# Design review: a nanobody against a cysteine dioxygenase family protein

The target is a cysteine dioxygenase family protein from Actinocorallia.

Target sequence: MTVTATDTGTRALSARARSLAEDSAEWLHRVRLDPQGRWYERLHADADHEVWIISWLPGQSTGFHDHGGSAGAFAVVLGELQEALPEGPDVRTLEGGQVRGFGGHHVHDVRNVSGAPAVSVHVYAPPLSRMNRYDLDESGELVTLRSESAEDW

Starting nanobody, numbered sequentially along its chain: QVQLVESGGGPVEAGGSLRLSCAASGRTGFIIAMAWFRQAPGKEREFLSVLDFNEDSTSIADSVKGRFTMSRDPAKITVYLQMNGLKPEDTAVYYCAAEEDYNSDDYDRPEDYDDWGQGTQVTVSS

Predicted starting complex, target first:
Amino acid sequence: MTVTATDTGTRALSARARSLAEDSAEWLHRVRLDPQGRWYERLHADADHEVWIISWLPGQSTGFHDHGGSAGAFAVVLGELQEALPEGPDVRTLEGGQVRGFGGHHVHDVRNVSGAPAVSVHVYAPPLSRMNRYDLDESGELVTLRSESAEDW
Amino acid sequence: QVQLVESGGGPVEAGGSLRLSCAASGRTGFIIAMAWFRQAPGKEREFLSVLDFNEDSTSIADSVKGRFTMSRDPAKITVYLQMNGLKPEDTAVYYCAAEEDYNSDDYDRPEDYDDWGQGTQVTVSS
């Protein structure tokens, strides 16, 4: 994978995720399905960014979480995923070939609400070091459930 | 659905100024960037400026740099185009556009934008 020194903007991360999705023949054979929870594997990591591949059986989700200050992007390769934001009830469905890029303060919940497995590729810059997980209270405010570090995954 | 509504166009004398507004409504939480384009009769749409909400950054076309400035309302999804030193060749319909996917590294291609306003006419008289 080639990364330029200026590749940390969200548009550049999104382009990276799209390129990885377009090249999925190089890595799709590695993908597994795990009924106990999302399956994931790191494809690449260096000082500037890291890349994960994730599979999602129907009903599997992240819950609301942030990225510890890292910017990121994900591209859907197979199936579809739904992104929800804490600010409102609306959701966005991403199908194969579509990409979502986000800045370092982004909070979202990504879920497979379809009846078929989904596969996605995720790019983060800098590499993930922390992740906070959240719930929403009845007024729609984020309530921290826990914090994770790179050692937890 | 996202709806974009431009306002602030109209007639103006050469050398004058106008401020265009574009208000977004509907499903706006997923908008990642908003842009201004213009189209003069018989010409293709021309990129003017883009504001990226993830990076809180702007880019502006060289042809209008120094005369046009893009900004946003911090409280809502509304962007502005301040146009100074207007010339007759600035006469065009001005369009607001919104992007929900980064479809490329580029931001100056109309085909990469998901939502468009109906446009507002700017007419610059000599």

All structures and outcomes here come from computation, not experiment.

## CDR2 and the neighbouring loops

The first step swaps the binder's phenylalanine 30 to leucine and asparagine 54 to valine. Relative to the start, this makes a far poorer predicted binder. Phe30 originally lies against the target's Glu83, Leu85 and Asp90 to Arg92, while Asn54 hydrogen-bonds to the backbone of target Gly101. Losing the ring or the amide could matter, but the variant cannot be placed reliably. The start remains the working design.

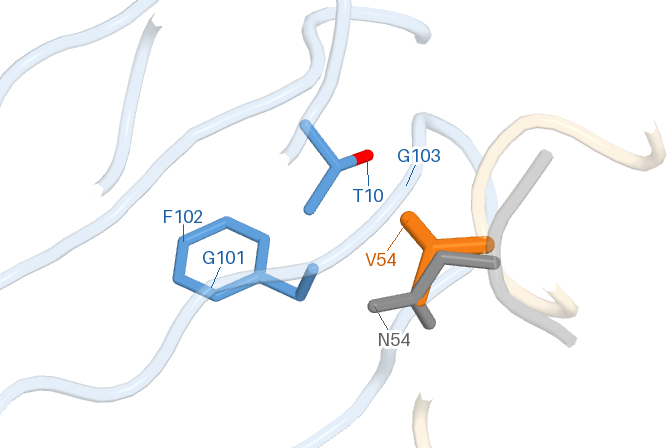
Asparagine 54 to valine, with the old side chain gray, the new one orange, and target Thr10, Gly101 and Phe102 blue. Throughout, dashed lines are the polar contacts of just the one model drawn; the description keeps to bonds found in a majority of the models.

For glutamate 55 to threonine, the predicted binding outlook is negative. Glu55 rests on target Gly9 and bonds to the backbone of target Thr10, which threonine only grazes. Binder Asp52 also loses its salt bridge to target Arg11, and binder Asn54 its bond to target Gly101, suggesting that Glu55 helps seat CDR2.

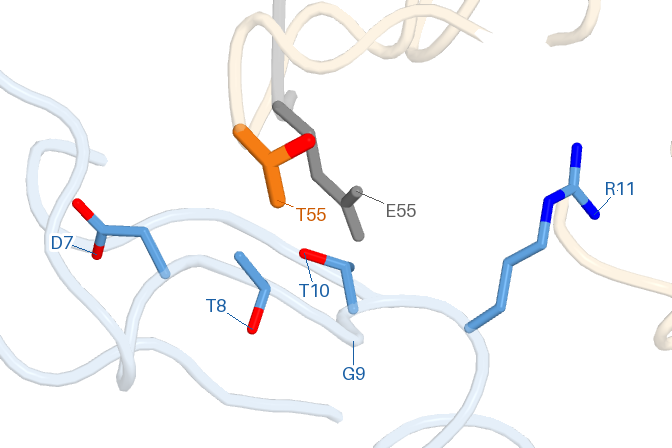
Glutamate 55 to threonine, beside target Gly9, Thr10 and Arg11.

Swapping glycine 29 to phenylalanine and aspartate 101 to threonine is predicted to be a large setback. Gly29 brushes target Leu85 and Arg100, and Asp101 forms a salt bridge with target Arg92. No dependable complex emerges, so crowding and lost charge both remain possible causes.

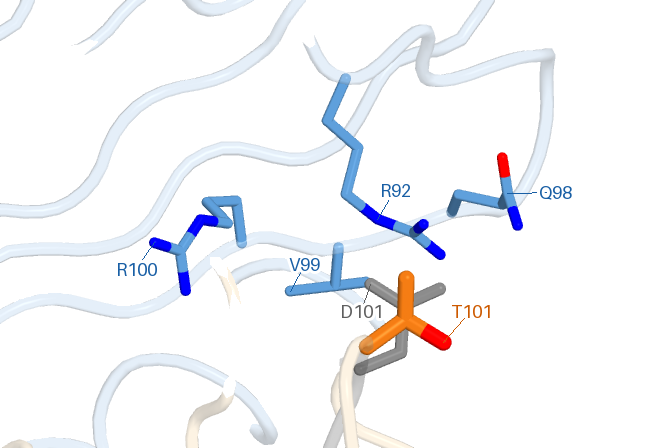
Aspartate 101 to threonine, near target Arg92, Gln98 and Arg100.

## CDR1 and the target's strand

When isoleucine 32 to tryptophan, glutamate 55 to lysine and serine 104 to glutamine enter the working design, predicted binding declines sharply. Ile32 and Ser104 make only glancing contacts, and the variant's placement is uncertain. Tryptophan may be too bulky, or lysine may unsettle CDR2.

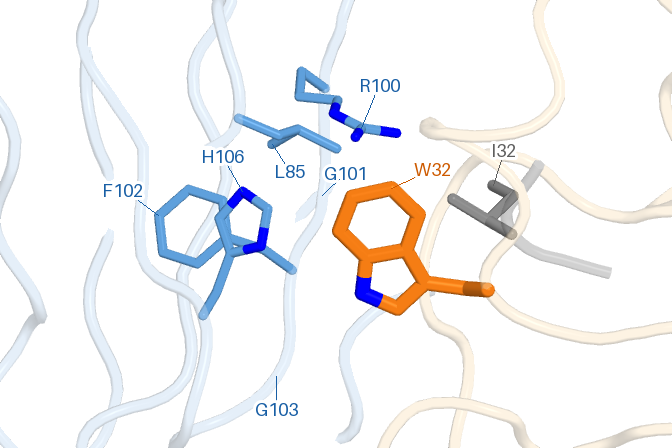
Isoleucine 32 to tryptophan, near target Leu85, Arg100 and Gly101.

With isoleucine 32 to glutamine, affinity is estimated to be higher than the working design's. Isoleucine only skims target Arg100 and Gly101, whereas glutamine settles against both and hydrogen-bonds to the Gly101 backbone. Its amide seems to supply the polar partner that a hydrocarbon cannot. The backbones of binder Phe30 and Glu100 also gain bonds to target Arg100, with Glu100 giving up its backbone bond to target Arg92. This swap is carried forward.

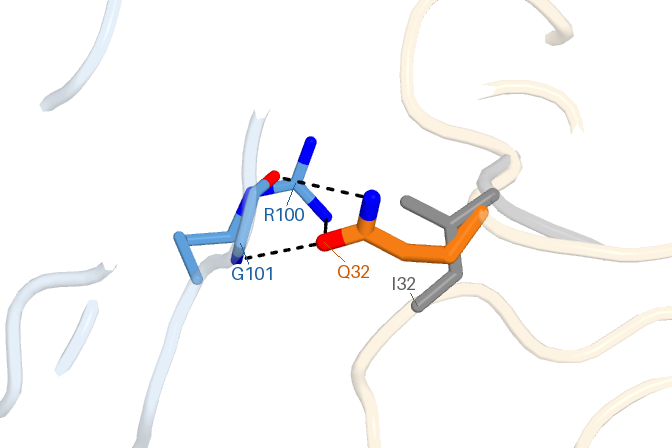
Isoleucine 32 to glutamine, beside target Arg100 and Gly101.

## Around the target's helix and arginines

The mutant with phenylalanine 30 to isoleucine, tyrosine 102 to asparagine and aspartate 105 to glycine is expected to bind far less avidly than the working design. Tyr102 lies along the target's helix at Thr10, Arg11 and Ser14, and Asp105 pairs with target Arg18. The variant has no trustworthy placement, perhaps because both aromatic rings disappear together.

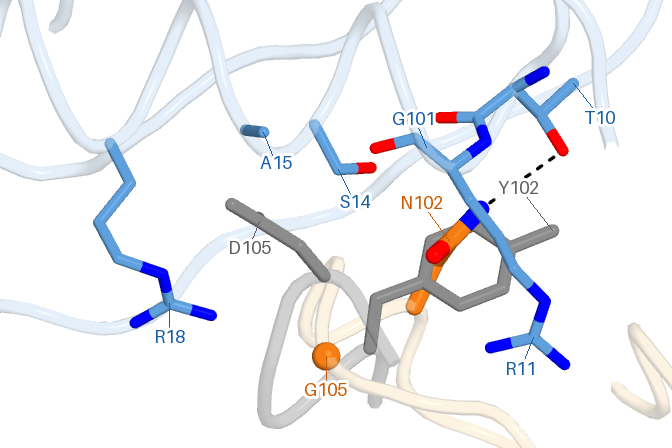
Tyrosine 102 to asparagine and aspartate 105 to glycine, near target Arg11, Ser14, Ala15 and Arg18.

Relative to the working design, serine 59 to tyrosine with glutamate 100 to arginine makes a far poorer predicted binder. Position 59 has no lasting target contact either way. Glu100 forms a salt bridge with target Arg92, while the new arginine scarcely reaches the target's Arg92 and Arg100. Charge repulsion is the likelier explanation, and binder Phe30 loses some of its hold too.

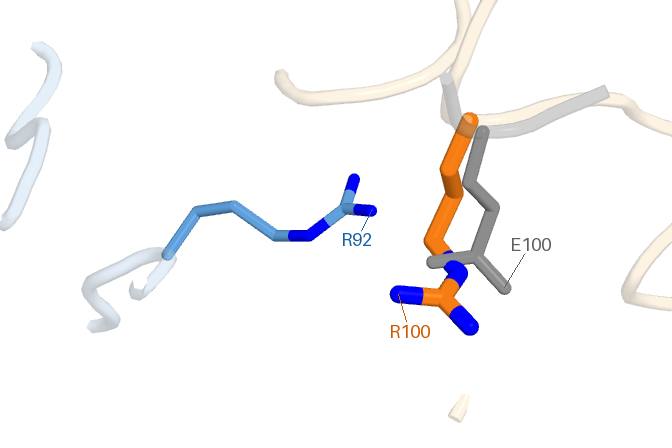
Glutamate 100 to arginine, near target Arg92.

For glutamate 100 to aspartate with tyrosine 107 to methionine, the computed binding outlook is negative. Aspartate keeps the charge but loses the bridge to target Arg92, probably for lack of reach. Methionine meets target Arg11 as tyrosine does, but may share responsibility.

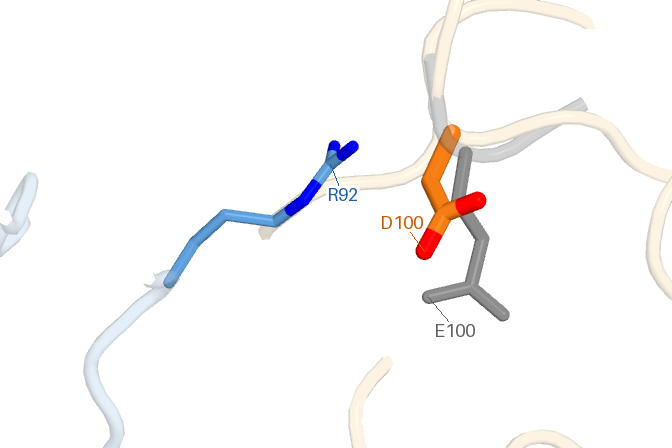
Glutamate 100 to aspartate, near target Arg92.

Swapping glutamate 55 to valine and aspartate 105 to tyrosine is predicted to be a large setback. Valine cannot reproduce Glu55's hydrogen bonds to target Thr10, and tyrosine cannot form Asp105's bridge to target Arg18. Without a reliable complex, the cause stays open.

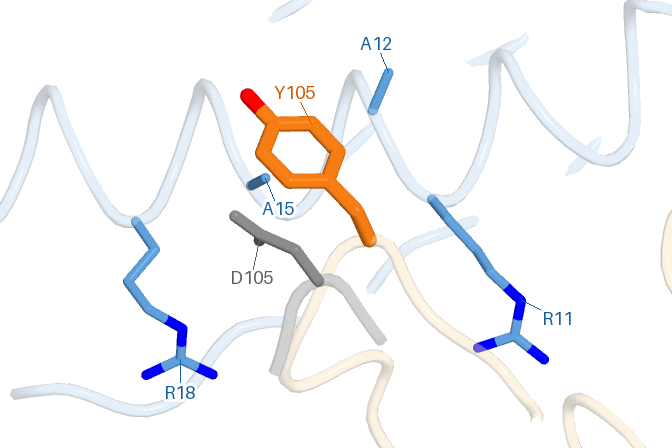
Aspartate 105 to tyrosine, near target Ala12, Ala15 and Arg18.

When glutamate 55 to valine, tyrosine 102 to aspartate and aspartate 105 to tryptophan are introduced, modelled binding falls steeply. The swaps remove side chains bonded to target Thr10 and Arg18, including the ring along the helix. What replaces those contacts is unresolved.

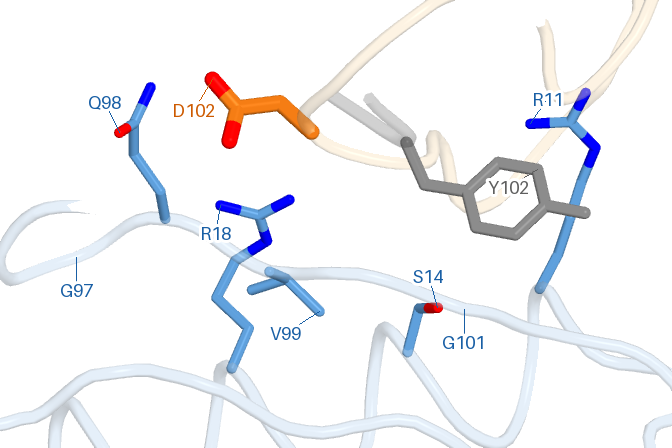
Tyrosine 102 to aspartate, near target Arg11, Ser14 and Arg18.

With glutamine 32 to aspartate, affinity is estimated to be far below the working design's, and no convincing complex forms. Aspartate is shorter and cannot donate the hydrogen bond that glutamine probably gives to the backbone of target Gly101. The nearby positive charge of target Arg100 apparently does not compensate.

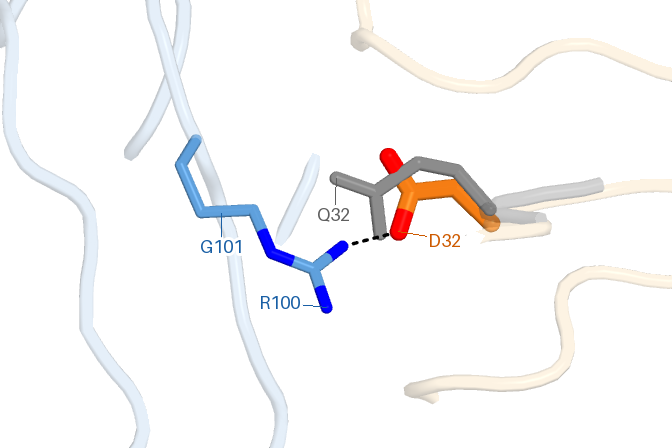
Glutamine 32 to aspartate, beside target Arg100 and Gly101.

The mutant with tyrosine 102 to phenylalanine, aspartate 106 to tyrosine and aspartate 108 to serine is expected to bind less avidly than the working design. Phenylalanine stays on the helix but lacks the hydroxyl that bonds to target Thr10. Position 106 trades a backbone bond to target Arg11 for contact with target Thr2 and Thr4, and the new serine bonds to the backbone of target Met1. These gains at a probably flexible terminus seem insufficient, especially as binder Gln32 loses its bond to target Gly101.

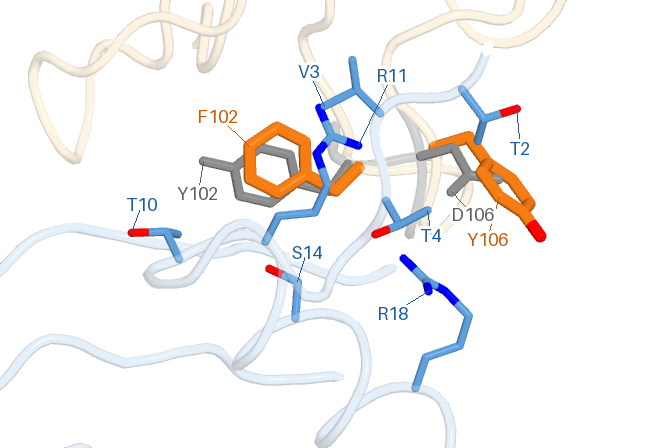
Tyrosine 102 to phenylalanine and aspartate 106 to tyrosine, near target Thr2, Thr4, Thr10 and Arg11.

Relative to the working design, aspartate 101 to glutamate with asparagine 103 to lysine makes a better predicted binder. Asp101 bridges to target Arg92 and Arg100, whereas the longer glutamate lies against target Gln98, bonding to it and to the backbone of target Val99. Position 103 only grazes target Arg18 before and after. A better fit to the strand may explain the gain, though neither swap is tested alone. Both are carried forward.

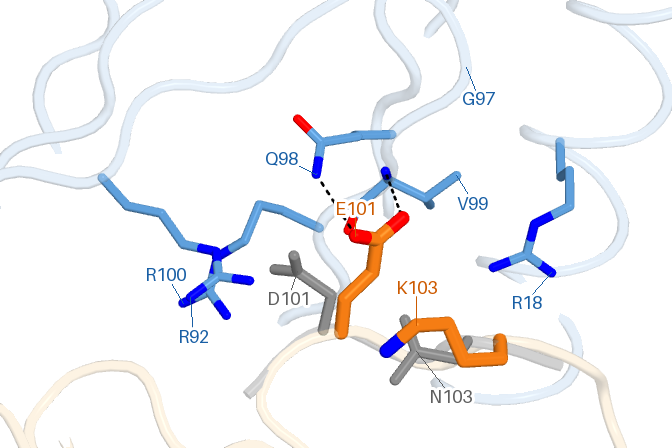
Aspartate 101 to glutamate and asparagine 103 to lysine, near target Arg18, Arg92, Gln98 and Val99.

## CDR2 and the contacts across the interface

For glutamate 55 to aspartate, serine 57 to threonine and aspartate 105 to leucine, the predicted binding outlook is positive. Asp105 at this stage makes just a backbone bond to target Ala5, while leucine nestles against target Ala12 and Ala15. Covering that small nonpolar patch plausibly helps, since Asp55 loses glutamate's bonds to target Thr10 and position 57 has no steady contact. The backbone of binder Ser104 also gains a bond to target Arg11. All three swaps are kept, their separate effects unknown.

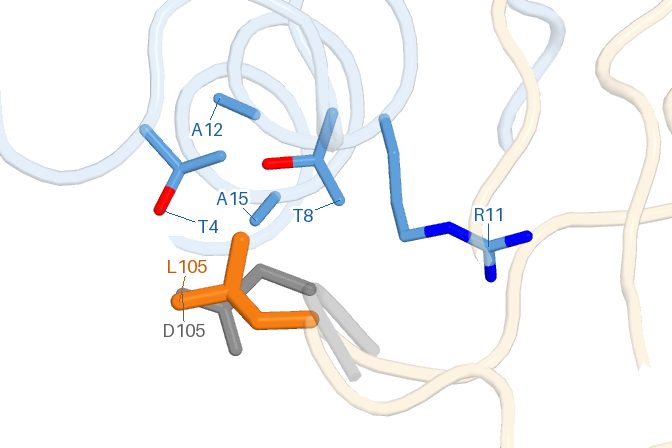
Aspartate 105 to leucine, near target Arg11, Ala12 and Ala15.

Threonine 58 to tyrosine is predicted to be a wash. Neither side chain steadily touches the target, and new bonds from binder Asp55 to target Thr10 bring no evident benefit. The working design keeps threonine.

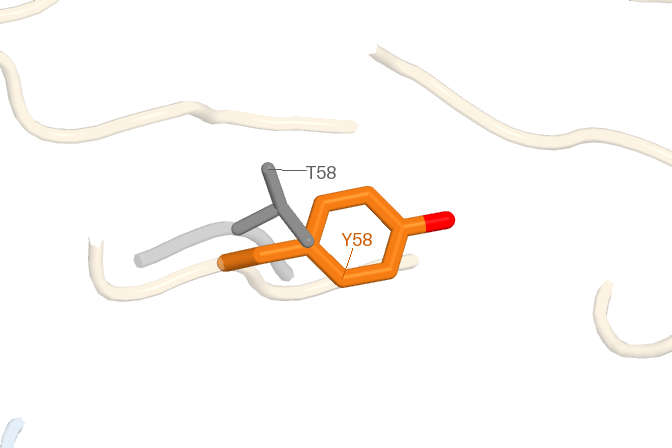
Threonine 58 to tyrosine, with no target residue close enough to draw.

When phenylalanine 30 to methionine and threonine 57 to isoleucine are introduced, predicted binding declines. Methionine retains contact with target Arg92 and the backbone bond to target Arg100, but gives up the target's Glu83, Leu85, Asp90 and Val91. Position 57 still makes no steady contact, so losing the broad ring is the likelier cause.

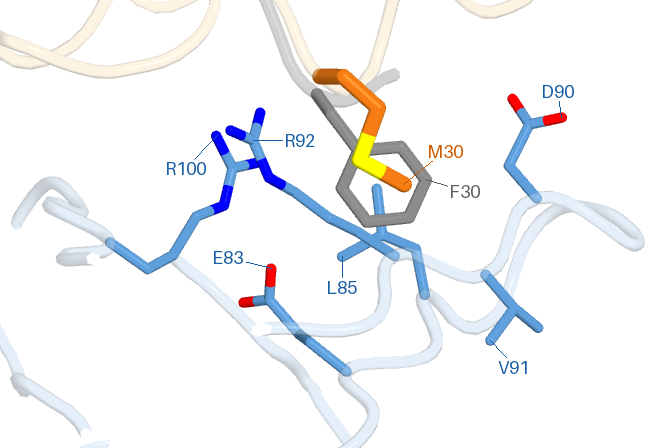
Phenylalanine 30 to methionine, among target Glu83, Leu85, Val91 and Arg92.

With phenylalanine 30 to tyrosine, aspartate 55 to glycine and tyrosine 102 to aspartate, affinity is estimated to be far below the working design's. Tyr30 bonds to the backbones of target Glu83 and Asp90 but no longer presses against target Asp90 or Arg100. Gly55 loses an already faint contact. Asp102 leaves target Thr10, yet bridges to target Arg11 and bonds to target Ser14 and Gly101. The contacts alone do not explain so large a drop; stripping water from the new polar groups may be costly.

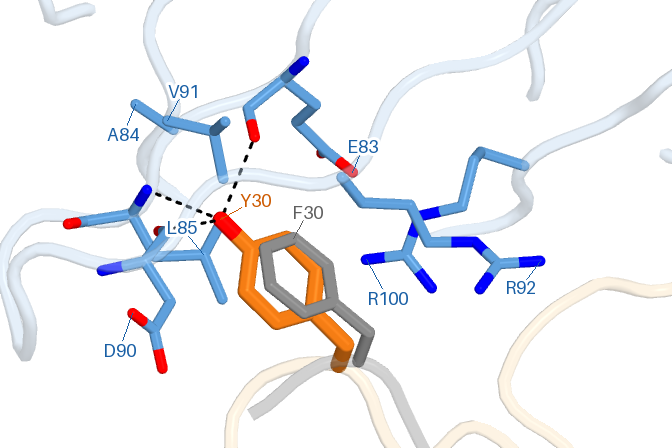
Phenylalanine 30 to tyrosine, among target Glu83, Leu85, Asp90 and Arg92.

## The whole interface

The best design carries Gln32, Asp55, Thr57, Glu101, Lys103 and Leu105. It is predicted to bind far better than the start, with a confidently modelled interface.

Final sequence: QVQLVESGGGPVEAGGSLRLSCAASGRTGFIQAMAWFRQAPGKEREFLSVLDFNDDTTSIADSVKGRFTMSRDPAKITVYLQMNGLKPEDTAVYYCAAEEEYKSLDYDRPEDYDDWGQGTQVTVSS

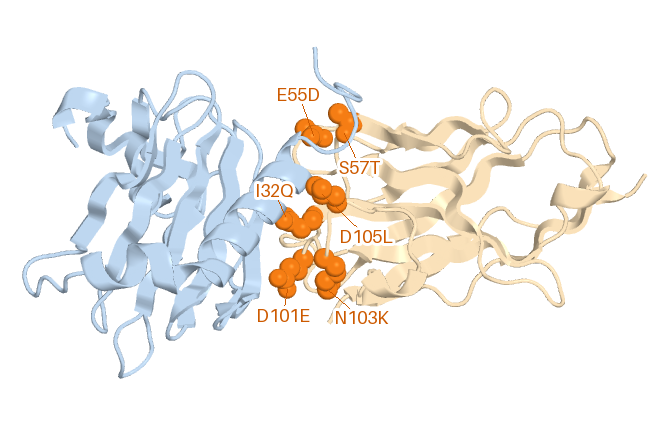
The final complex, with the target pale blue, the binder pale orange and side chains that differ from the start as orange spheres.

The predictions favor glutamine at binder position 32, where a long, neutral amide reaches the backbone of target Gly101. This is the only gain traced to a single swap. They also favor keeping binder Phe30 against the target's Leu85 and Arg92, binder Tyr102 along the helix, and binder Asn54 bonded to target Gly101, although these positions are only changed alongside others.

In CDR3, the favored design sets binder Glu99, Glu100 and Glu101 against target Arg11, Arg92 and Arg18 respectively, and a leucine at 105 over the helix's alanines. An acid at binder position 55 appears preferable, while positions 57 to 59 offer no steady contact.

The predictions disfavor trading the aromatic rings for smaller side chains, shortening the acid or reversing its charge at binder position 100, and placing aspartate at 32 or 102. Even on this arginine-rich surface, negative charge seems useful only where its reach and hydrogen bonding fit.